How can a binder cover exposed hydrophobic side chains when carboxylates, which are costly to strip of water, lie right beside them? This site on the bacterial chemotaxis protein CheC poses that problem to a nanobody, mixing leucines, valines and methionines with glutamates and an aspartate.

Target sequence: MFLLSELEEDALKEFFNLGLGMAADSLSQMVHNEVLLKLPKLKVVPYEEATRMLSAGQDEKLVAVRQTFKGELMGTALLVFPGSESLELVRTLLSEDMALEVLAELEQETLLDVGNVILNAFLESFTQMLRLEFEFEEAEFLRGSSRFLLDITSHVAVQGDELVEQATDNDRAFVLMMDFKTSDEENTQHTLSGFVVLLFSKPAMLTLKRELALILANL

Starting nanobody: DVQLVESGGGLVQAGGSLRLSCAASGFTIKHYYMYWGRQAPGKGREWVSGITRRTDKPAYAKSVKGRFTISRDNAKNTLYLQMNNLKPEDTALYYCARKESLINAEEYWGQGTQVTVSS

Predicted structure:
């Protein structure tokens, strides 16, 4: 019943691609190094399918950064990486000569910094492109299985609303599969794969569909 | 104006202790990644110890772990480094530094305070 048309999905893919470019630019400027993000493979799927997609990474534990937003759009954004590969991303992004042991103690803080940059860029692209206003909550660090991360994310989003509902099979998740590419001081290229998951409240989904239809009508 | 003013350095014999202070003004240290670096004569700057802004977690270079303790007092807007069991190789100009986040390459350094450890 509540589905995006093919044209509406294509428009969203374009908005996400622009947001991804802004995130890459922000990271590159911040770290004073080139950061490239591959074009996302976007899927709009039922909640249970999103859980299975994240499990296909074969890492028993994932690390994630979550950011909840409220306002004219309400929902939660989740940036997810395999736990076994997250420290290599940190090492390649930092210019400092720190031992990996020290970086492991700083993992949570660093991933919060990275996630904050990426998720804010995605969410700010929505503000600019859809001309909608919303506020971002502080980013939160999570560790666990894909089901745990998505269950906690759905539960928090529901509790953050005045009218709380459990995430259901009819809820939709936007799943972007992306790769980070960066170079170290020896110009060795490093690639890390991750996901961005967006969960919108039911009212936010209606608002999003309405705004997409308006944008398409102006073509 | 952003300022970082280090103090508490001096001359101390090996095995001794010093406590460094970094008084910050123009910003609130609670919201920044704060750390201590040091520079010995003729050498590059070395990261010594930092304390995260989001998780408030201290971290230490291998050479000082177990001997140094970083802390901060948000009410006084001051960063501290307690240095125990000092060694001659700890002799350096110690700098307090601020970054908006760990991954941000841009940083601010104070003028530093000299620590000299005699044998």
């Amino acid at each position: 019943m509540f589905l995006l048309s093919e044209l509406e999905e294509d428009a969203l893919k374009e908005f996400f691609n622009l947001g991804l470019g802004m995130a890459a630019d922000s990271l590159s400027q911040m770290v004073h190094n080139e950061v490239l993000l591959k074009l996302p493979k976007l899927k709009v799927v039922p909640y249970e399918e999103a859980t299975r997609m994240l499990s296909a990474g074969q890492d028993e534990k994932l690390v994630a950064v979550r950011q909840t937003f409220k306002g004219e759009l309400m929902g939660t954004a989740l940036l997810v990486f395999p736990g076994s590969e997250s420290l290599e991303l940190v090492r390649t992004l930092l210019s400092e000569d720190m031992a990996l042991e020290v970086l492991a103690e700083l993992e949570q803080e660093t991933l919060l910094d990275v996630g904050n940059v990426i998720l804010n860029a995605f969410l700010e692209s929505f503000t600019q492109m859809l001309r909608l206003e919303f506020e971002f909550e502080e980013a939160e660090f999570l560790r666990g299985s894909s089901r745990f991360l998505l269950d906690i994310t759905s539960h928090v989003a529901v509790q953050g609303d005045e009218l709380v509902e459990q995430a259901t099979d009819n809820d939709r998740a936007f799943v972007l599969m992306m790769d980070f590419k960066t170079s170290d001081e020896e110009n060795t290229q490093h690639t890390l794969s991750g996901f961005v998951v967006l969960l919108f409240s039911k009212p936010a989904m209606l608002t999003l569909k309405r705004e997409l239809a308006l944008i398409l009508a102006n073509l | 104006d952003v300022q970082l003013v280090e103090s508490g350095g001096g001359l101390v014999q090996a095995g001794g202790s010093l406590r460094l202070s970094c008084a910050a003004s123009g910003f609130t240290i609670k919201h920044y990644y704060m750390y201590w670096g040091r520079q010995a004569p003729g050498k590059g700057r070395e990261w010594v110890s930092g304390i995260t802004r989001r998780t408030d977690k201290p971290a230490y270079a291998k050479s000082v772990k177990g001997r140094f303790t970083i802390s901060r007092d948000n009410a006084k807007n001051t960063l501290y480094l307690q240095m125990n069991n000092l060694k001659p190789e700890d002799t350096a100009l110690y700098y307090c530094a601020r970054k908006e986040s760990l991954i941000n390459a841009e940083e601010y350094w104070g003028q530093g305070t000299q620590v000299t450890v005699s044998s």

All structures and effects described here come from computation, with nothing measured experimentally. Numbering runs sequentially along each chain, without an antibody scheme. Each candidate makes substitutions in the running best, initially the starting nanobody, and is compared with it.

What happens on changing threonine 52 to arginine in CDR2 and isoleucine 103 to methionine in CDR3?

Result: The candidate ranks far lower, and no reliable complex emerges. In the starting design, Thr52 rests against target Glu109, and Ile103 against target Met30, Thr110, Asp113 and Val114. Either longer side chain may fit poorly there.

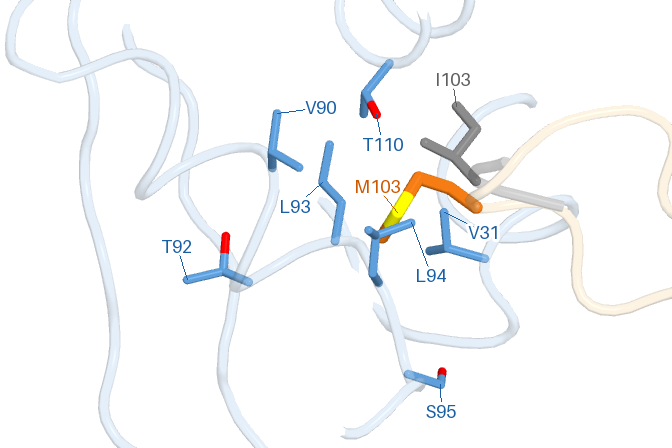
Isoleucine 103 to methionine is overlaid on the earlier pose near target Val31, Leu93 and Thr110, with the old side chain gray, the new orange and target residues blue. Only one of the repeated predictions is pictured each time, with dashes for its possible hydrogen bonds; the discussion ignores those that don't recur across predictions.

How does a candidate fare with tyrosine 35 to asparagine in CDR1, plus alanine 105 to glycine and glutamate 106 to phenylalanine in CDR3?

Result: Predicted binding is greatly reduced, and the nanobody's placement becomes uncertain. Its Tyr35 and Glu106 only graze the target, but Ala105 forms a backbone hydrogen bond with target Met30 and contacts Val31 and His32. Flexible glycine might loosen that pairing.

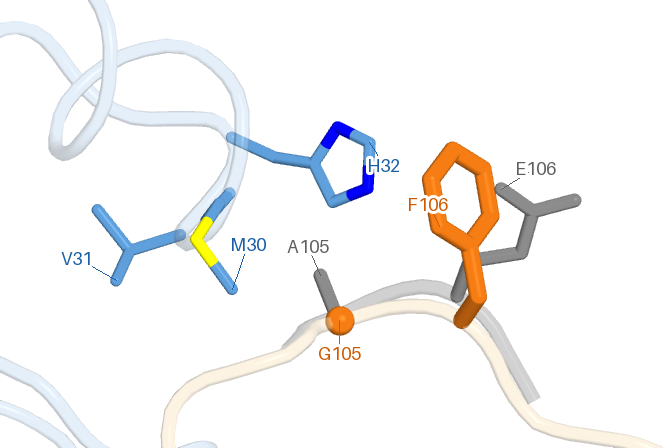
Alanine 105 to glycine and glutamate 106 to phenylalanine appear beside target Met30, Val31 and His32.

What about tyrosine 33 to valine in CDR1 with asparagine 104 to leucine in CDR3?

Result: This pair is expected to hurt badly, leaving no dependable pose. Binder Tyr33 has no consistent target partner and Asn104 only brushes target Met30, so the contacts do not explain the drop.

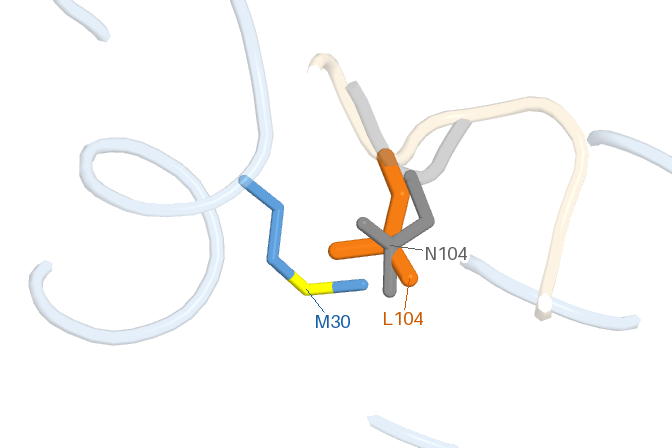
Asparagine 104 to leucine is shown with target Met30.

What follows from aspartate 56 to asparagine in CDR2 and leucine 102 to isoleucine in CDR3?

Result: Predicted binding is improved, and both substitutions enter the running best. Ile102 keeps leucine's packing against target Leu106, Glu109 and Thr110 and its backbone hydrogen bond to Asp113, while also reaching Leu94. Binder position 56 makes no stable contact either way, but sheds a negative charge. Better hydrophobic fit or less repulsion from the acidic site could each contribute.

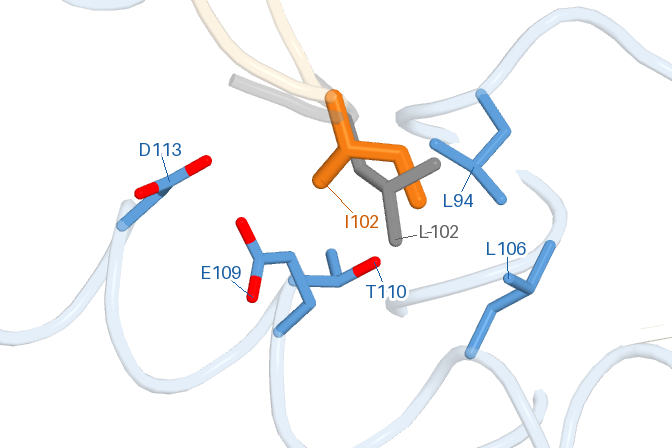
Leucine 102 to isoleucine sits among target Leu94, Leu106, Glu109, Thr110 and Asp113.

In CDR2, what is the effect of arginine 53 to lysine with arginine 54 to tyrosine?

Result: The candidate ranks lower. Both positions lose their salt bridges to target Asp113, and binder Thr55 loses its backbone hydrogen bond to target Glu109. Tyr54 adds hydrogen bonds to target Asp113 and Asn116, apparently without making up the difference.

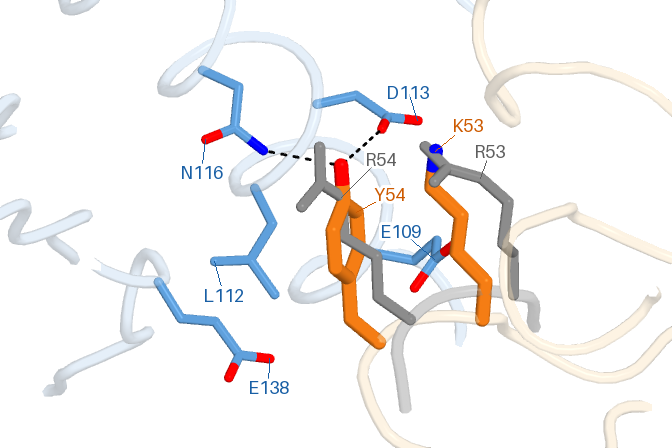
Arginine 53 to lysine and arginine 54 to tyrosine appear with target Glu109, Leu112, Asp113 and Asn116.

Does threonine 52 to histidine with alanine 105 to methionine help or hurt?

Result: It is expected to hurt greatly, and no trustworthy complex is found. The small original residues lie against target Glu109 and the Met30 to His32 stretch, respectively, so crowding at either spot is plausible.

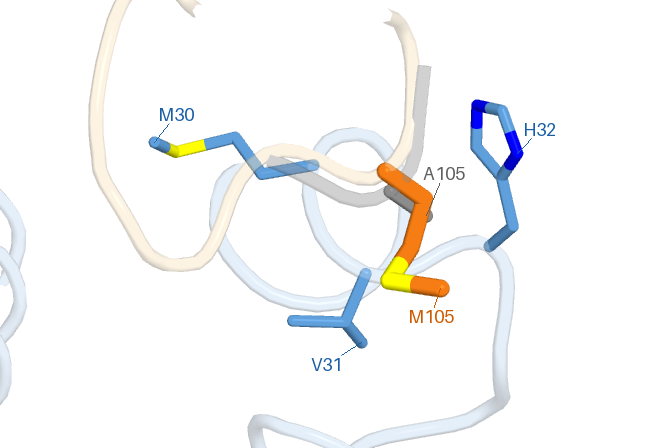
Alanine 105 to methionine is drawn beside target Met30, Val31 and His32.

Where does lysine 57 to threonine in CDR2 with isoleucine 102 to proline rank?

Result: It ranks lower. Proline, which lacks an amide hydrogen, loses the backbone bond to target Asp113 and retains packing only with Glu109. Neighboring binder Ile103 trades target Asp113 and Val114 for Val31. Position 57 skims target Glu105 either way, making proline the likelier cause.

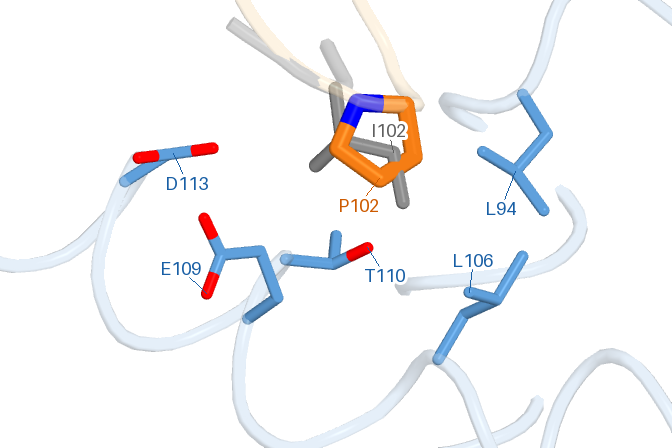
Isoleucine 102 to proline is shown with target Leu94, Leu106, Glu109, Thr110 and Asp113.

What if isoleucine 102 to proline comes instead with arginine 53 to alanine and glutamate 106 to aspartate?

Result: The combination is predicted to weaken binding. Pro102 again gives up most of isoleucine's contacts, and salt bridges disappear between binder position 53 and target Asp113, and between framework Lys65 and target Glu105. New hydrogen bonds from binder Asp106 to target His32 and binder Ser101 to target Asp113 seem insufficient compensation.

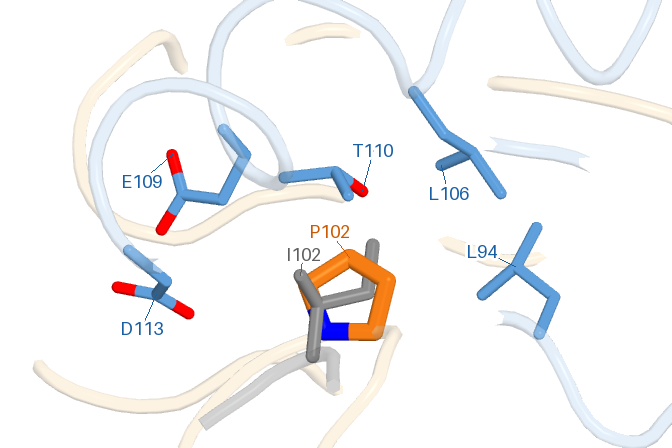
Target Leu94, Leu106, Glu109, Thr110 and Asp113 surround the substitution of isoleucine 102 to proline.

How do arginine 53 to alanine, lysine 57 to threonine and asparagine 104 to threonine fare together?

Result: The candidate ranks higher and becomes the running best. Ala53 keeps the backbone hydrogen bond to target Glu109 but loses the salt bridge to Asp113. Thr57 and Thr104, like their predecessors, only graze target Glu105 and Met30, respectively. The contacts leave the gain unexplained, though that salt bridge appears dispensable.

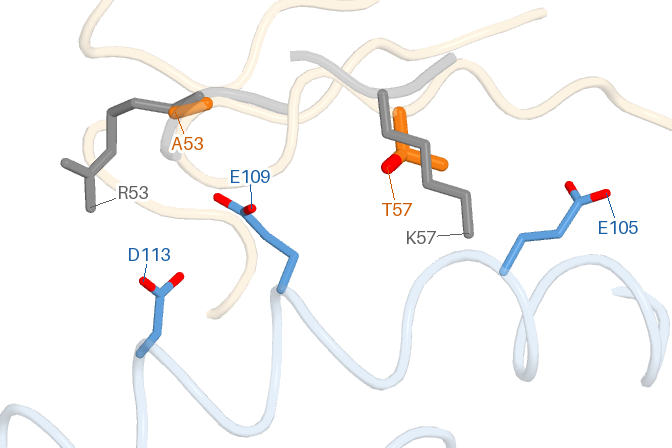
Arginine 53 to alanine and lysine 57 to threonine appear near target Glu105, Glu109 and Asp113.

What comes of threonine 55 to valine and proline 58 to leucine in CDR2, with isoleucine 102 to alanine?

Result: Predicted binding is sharply reduced. Val55 lacks the hydroxyl that bonds to target Glu109, while Ala102 keeps its backbone bond but loses the packing against target Leu94, Leu106, Glu109 and Thr110. Position 58 stays peripheral. The losses presumably outweigh a new hydrogen bond from binder Thr52 to target Glu109.

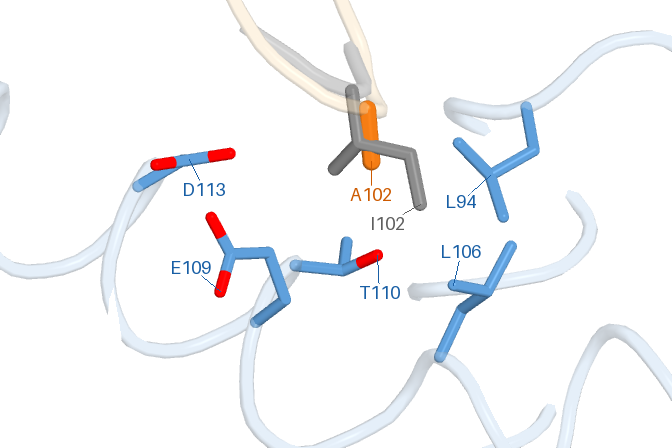
Isoleucine 102 to alanine is drawn with target Leu94, Leu106, Glu109, Thr110 and Asp113.

What is the effect of combining arginine 54 to tyrosine, isoleucine 103 to arginine and threonine 104 to tryptophan?

Result: The trio is predicted to weaken binding severely, and the nanobody cannot be placed reliably. Tyrosine removes the charge that pairs with target Asp113. Arginine brings a charge where binder Ile103 touches target Met30 and Leu93, and tryptophan adds bulk at the edge of Met30. Any of these could be responsible.

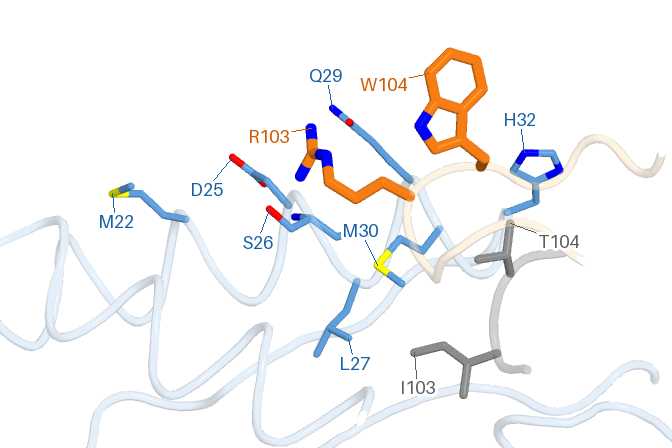
Isoleucine 103 to arginine and threonine 104 to tryptophan are overlaid on the earlier pose near target Ser26, Leu27, Met30 and His32.

And proline 58 to arginine and alanine 59 to valine in CDR2, with isoleucine 102 to tryptophan?

Result: This candidate ranks far lower. Binder Arg58 stays peripheral, and Val59 extends alanine's contact with target Leu106 to Val102 and Glu105. Binder Trp102 adds target Val90, Met98 and Leu103 and a hydrogen bond to Thr110, but loses the backbone bond to Asp113. Its bulk may displace the loop, so broader contact need not mean better fit.

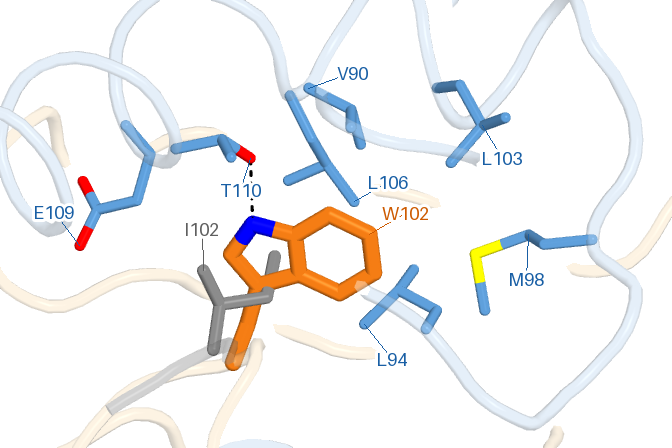
Isoleucine 102 to tryptophan is shown among target Val90, Leu94, Met98, Leu103, Leu106, Glu109 and Thr110.

Within CDR3, how do serine 101 to arginine, isoleucine 102 to valine and alanine 105 to valine fare?

Result: Predicted binding is much reduced. Binder Arg101 turns serine's contact with target Asp113 into a salt bridge and reaches Met30, while binder Val105 keeps alanine's contacts. The shorter valine at binder position 102, however, loses target Leu106, Thr110 and the backbone bond to Asp113, which may cost more than the salt bridge returns.

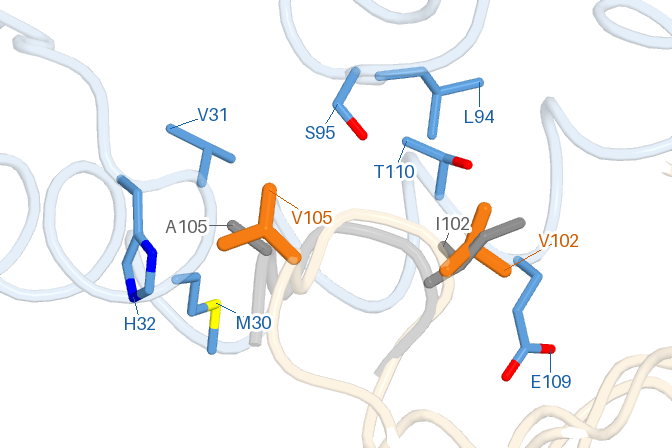
Isoleucine 102 to valine and alanine 105 to valine appear with target Met30, Val31, His32, Leu94, Glu109 and Thr110.

What if isoleucine 102 to valine accompanies arginine 54 to serine and alanine 105 to threonine?

Result: These substitutions are expected to hurt greatly, and no convincing pose remains. Serine cannot replace arginine's salt bridge to target Asp113, valine offers less surface to the target's leucines, and threonine adds a polar branch beside target Val31. Their separate effects cannot be told apart.

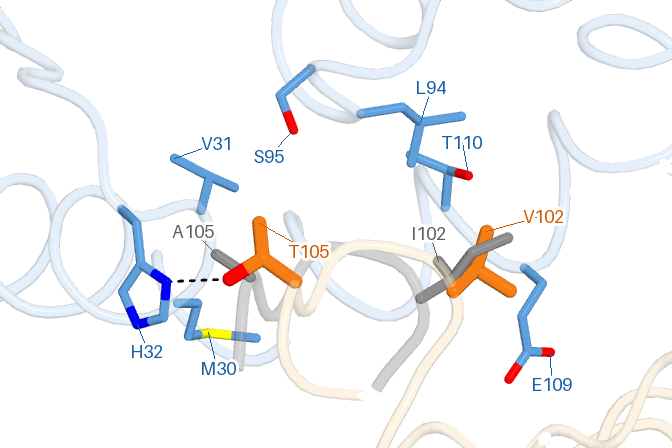
Isoleucine 102 to valine and alanine 105 to threonine are drawn with target Met30, Val31, His32, Leu94, Glu109 and Thr110.

What follows from tyrosine 35 to lysine, proline 58 to asparagine and glutamate 106 to aspartate?

Result: The set is predicted to strengthen binding, and all three enter the running best. Binder Lys35 forms a salt bridge with target Glu96, where tyrosine has no lasting contact, and framework Trp47 now touches that glutamate too. Binder Asp106 rests against target His32 and hydrogen bonds to it, whereas the longer glutamate only brushes it. Position 58 still skims target Glu105. The new polar pairings with the target's loops plausibly explain the gain.

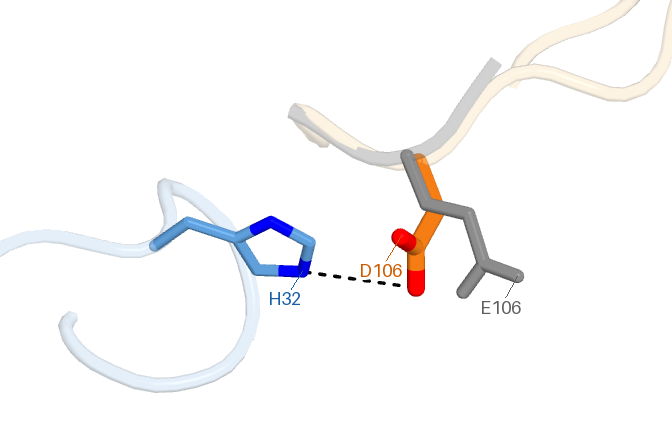
Glutamate 106 to aspartate is shown beside target His32.

Where does arginine 54 to tyrosine with asparagine 58 to lysine rank?

Result: It ranks lower. Binder Tyr54 again exchanges the salt bridge to target Asp113 for hydrogen bonds to Asp113 and Asn116, and binder Ile103 loses target Val114. Lys58, like asparagine, hardly reaches target Glu105. The likely reading is that neutral hydrogen bonds do not replace the charge pair at position 54.

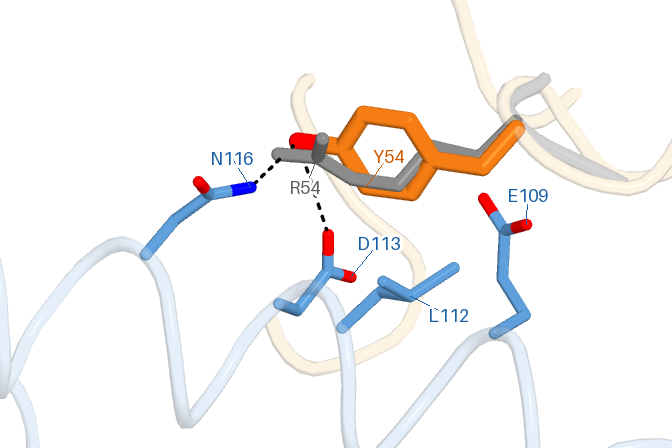
Arginine 54 to tyrosine appears with target Glu109, Leu112, Asp113 and Asn116.

The best design overall ranks far higher than the start, and its interface is predicted with confidence. It carries tyrosine 35 to lysine, arginine 53 to alanine, aspartate 56 to asparagine, lysine 57 to threonine, proline 58 to asparagine, leucine 102 to isoleucine, asparagine 104 to threonine and glutamate 106 to aspartate.

Final nanobody: DVQLVESGGGLVQAGGSLRLSCAASGFTIKHYYMKWGRQAPGKGREWVSGITARTNTNAYAKSVKGRFTISRDNAKNTLYLQMNNLKPEDTALYYCARKESIITADEYWGQGTQVTVSS

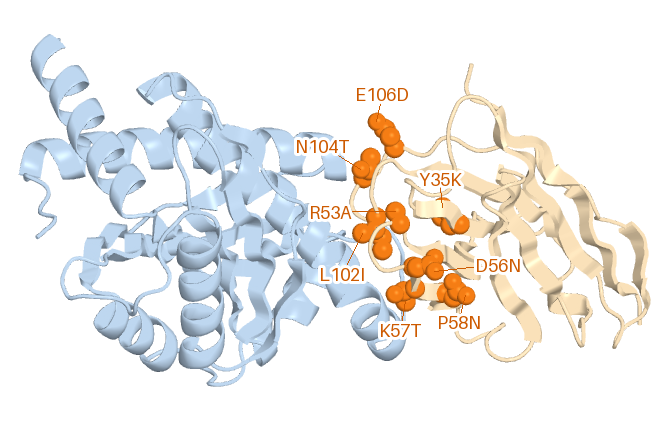
The whole final complex is shown with the target pale blue, the binder pale orange and the side chains that differ from the start as orange spheres.

For this site, the predictions favor medium-sized aliphatic side chains on the hydrophobic patch, with polar partners for the carboxylates around it. In CDR3, Ile102 covers target Leu94 and Leu106 while its backbone bonds to Asp113, Ile103 covers target Met30 and Val114, and small Ala105 pairs with the backbone of target Met30. In CDR2, the backbone of positions 53 to 55 and the hydroxyl of Thr55 hold target Glu109, with compact Thr52 alongside, and Arg54 supplies the positive charge for target Asp113. At the edges, the favored design pairs Lys35 with target Glu96, Lys65 with target Glu105 and Asp106 with target His32.

The predictions disfavor candidates that remove the charge at binder position 54, put proline or a smaller or much larger residue at 102, lengthen the side chain at 52 or 103, replace Ala105, or put a large hydrophobic residue at 104. Because every substitution comes in company with others, these preferences for single positions remain inferences.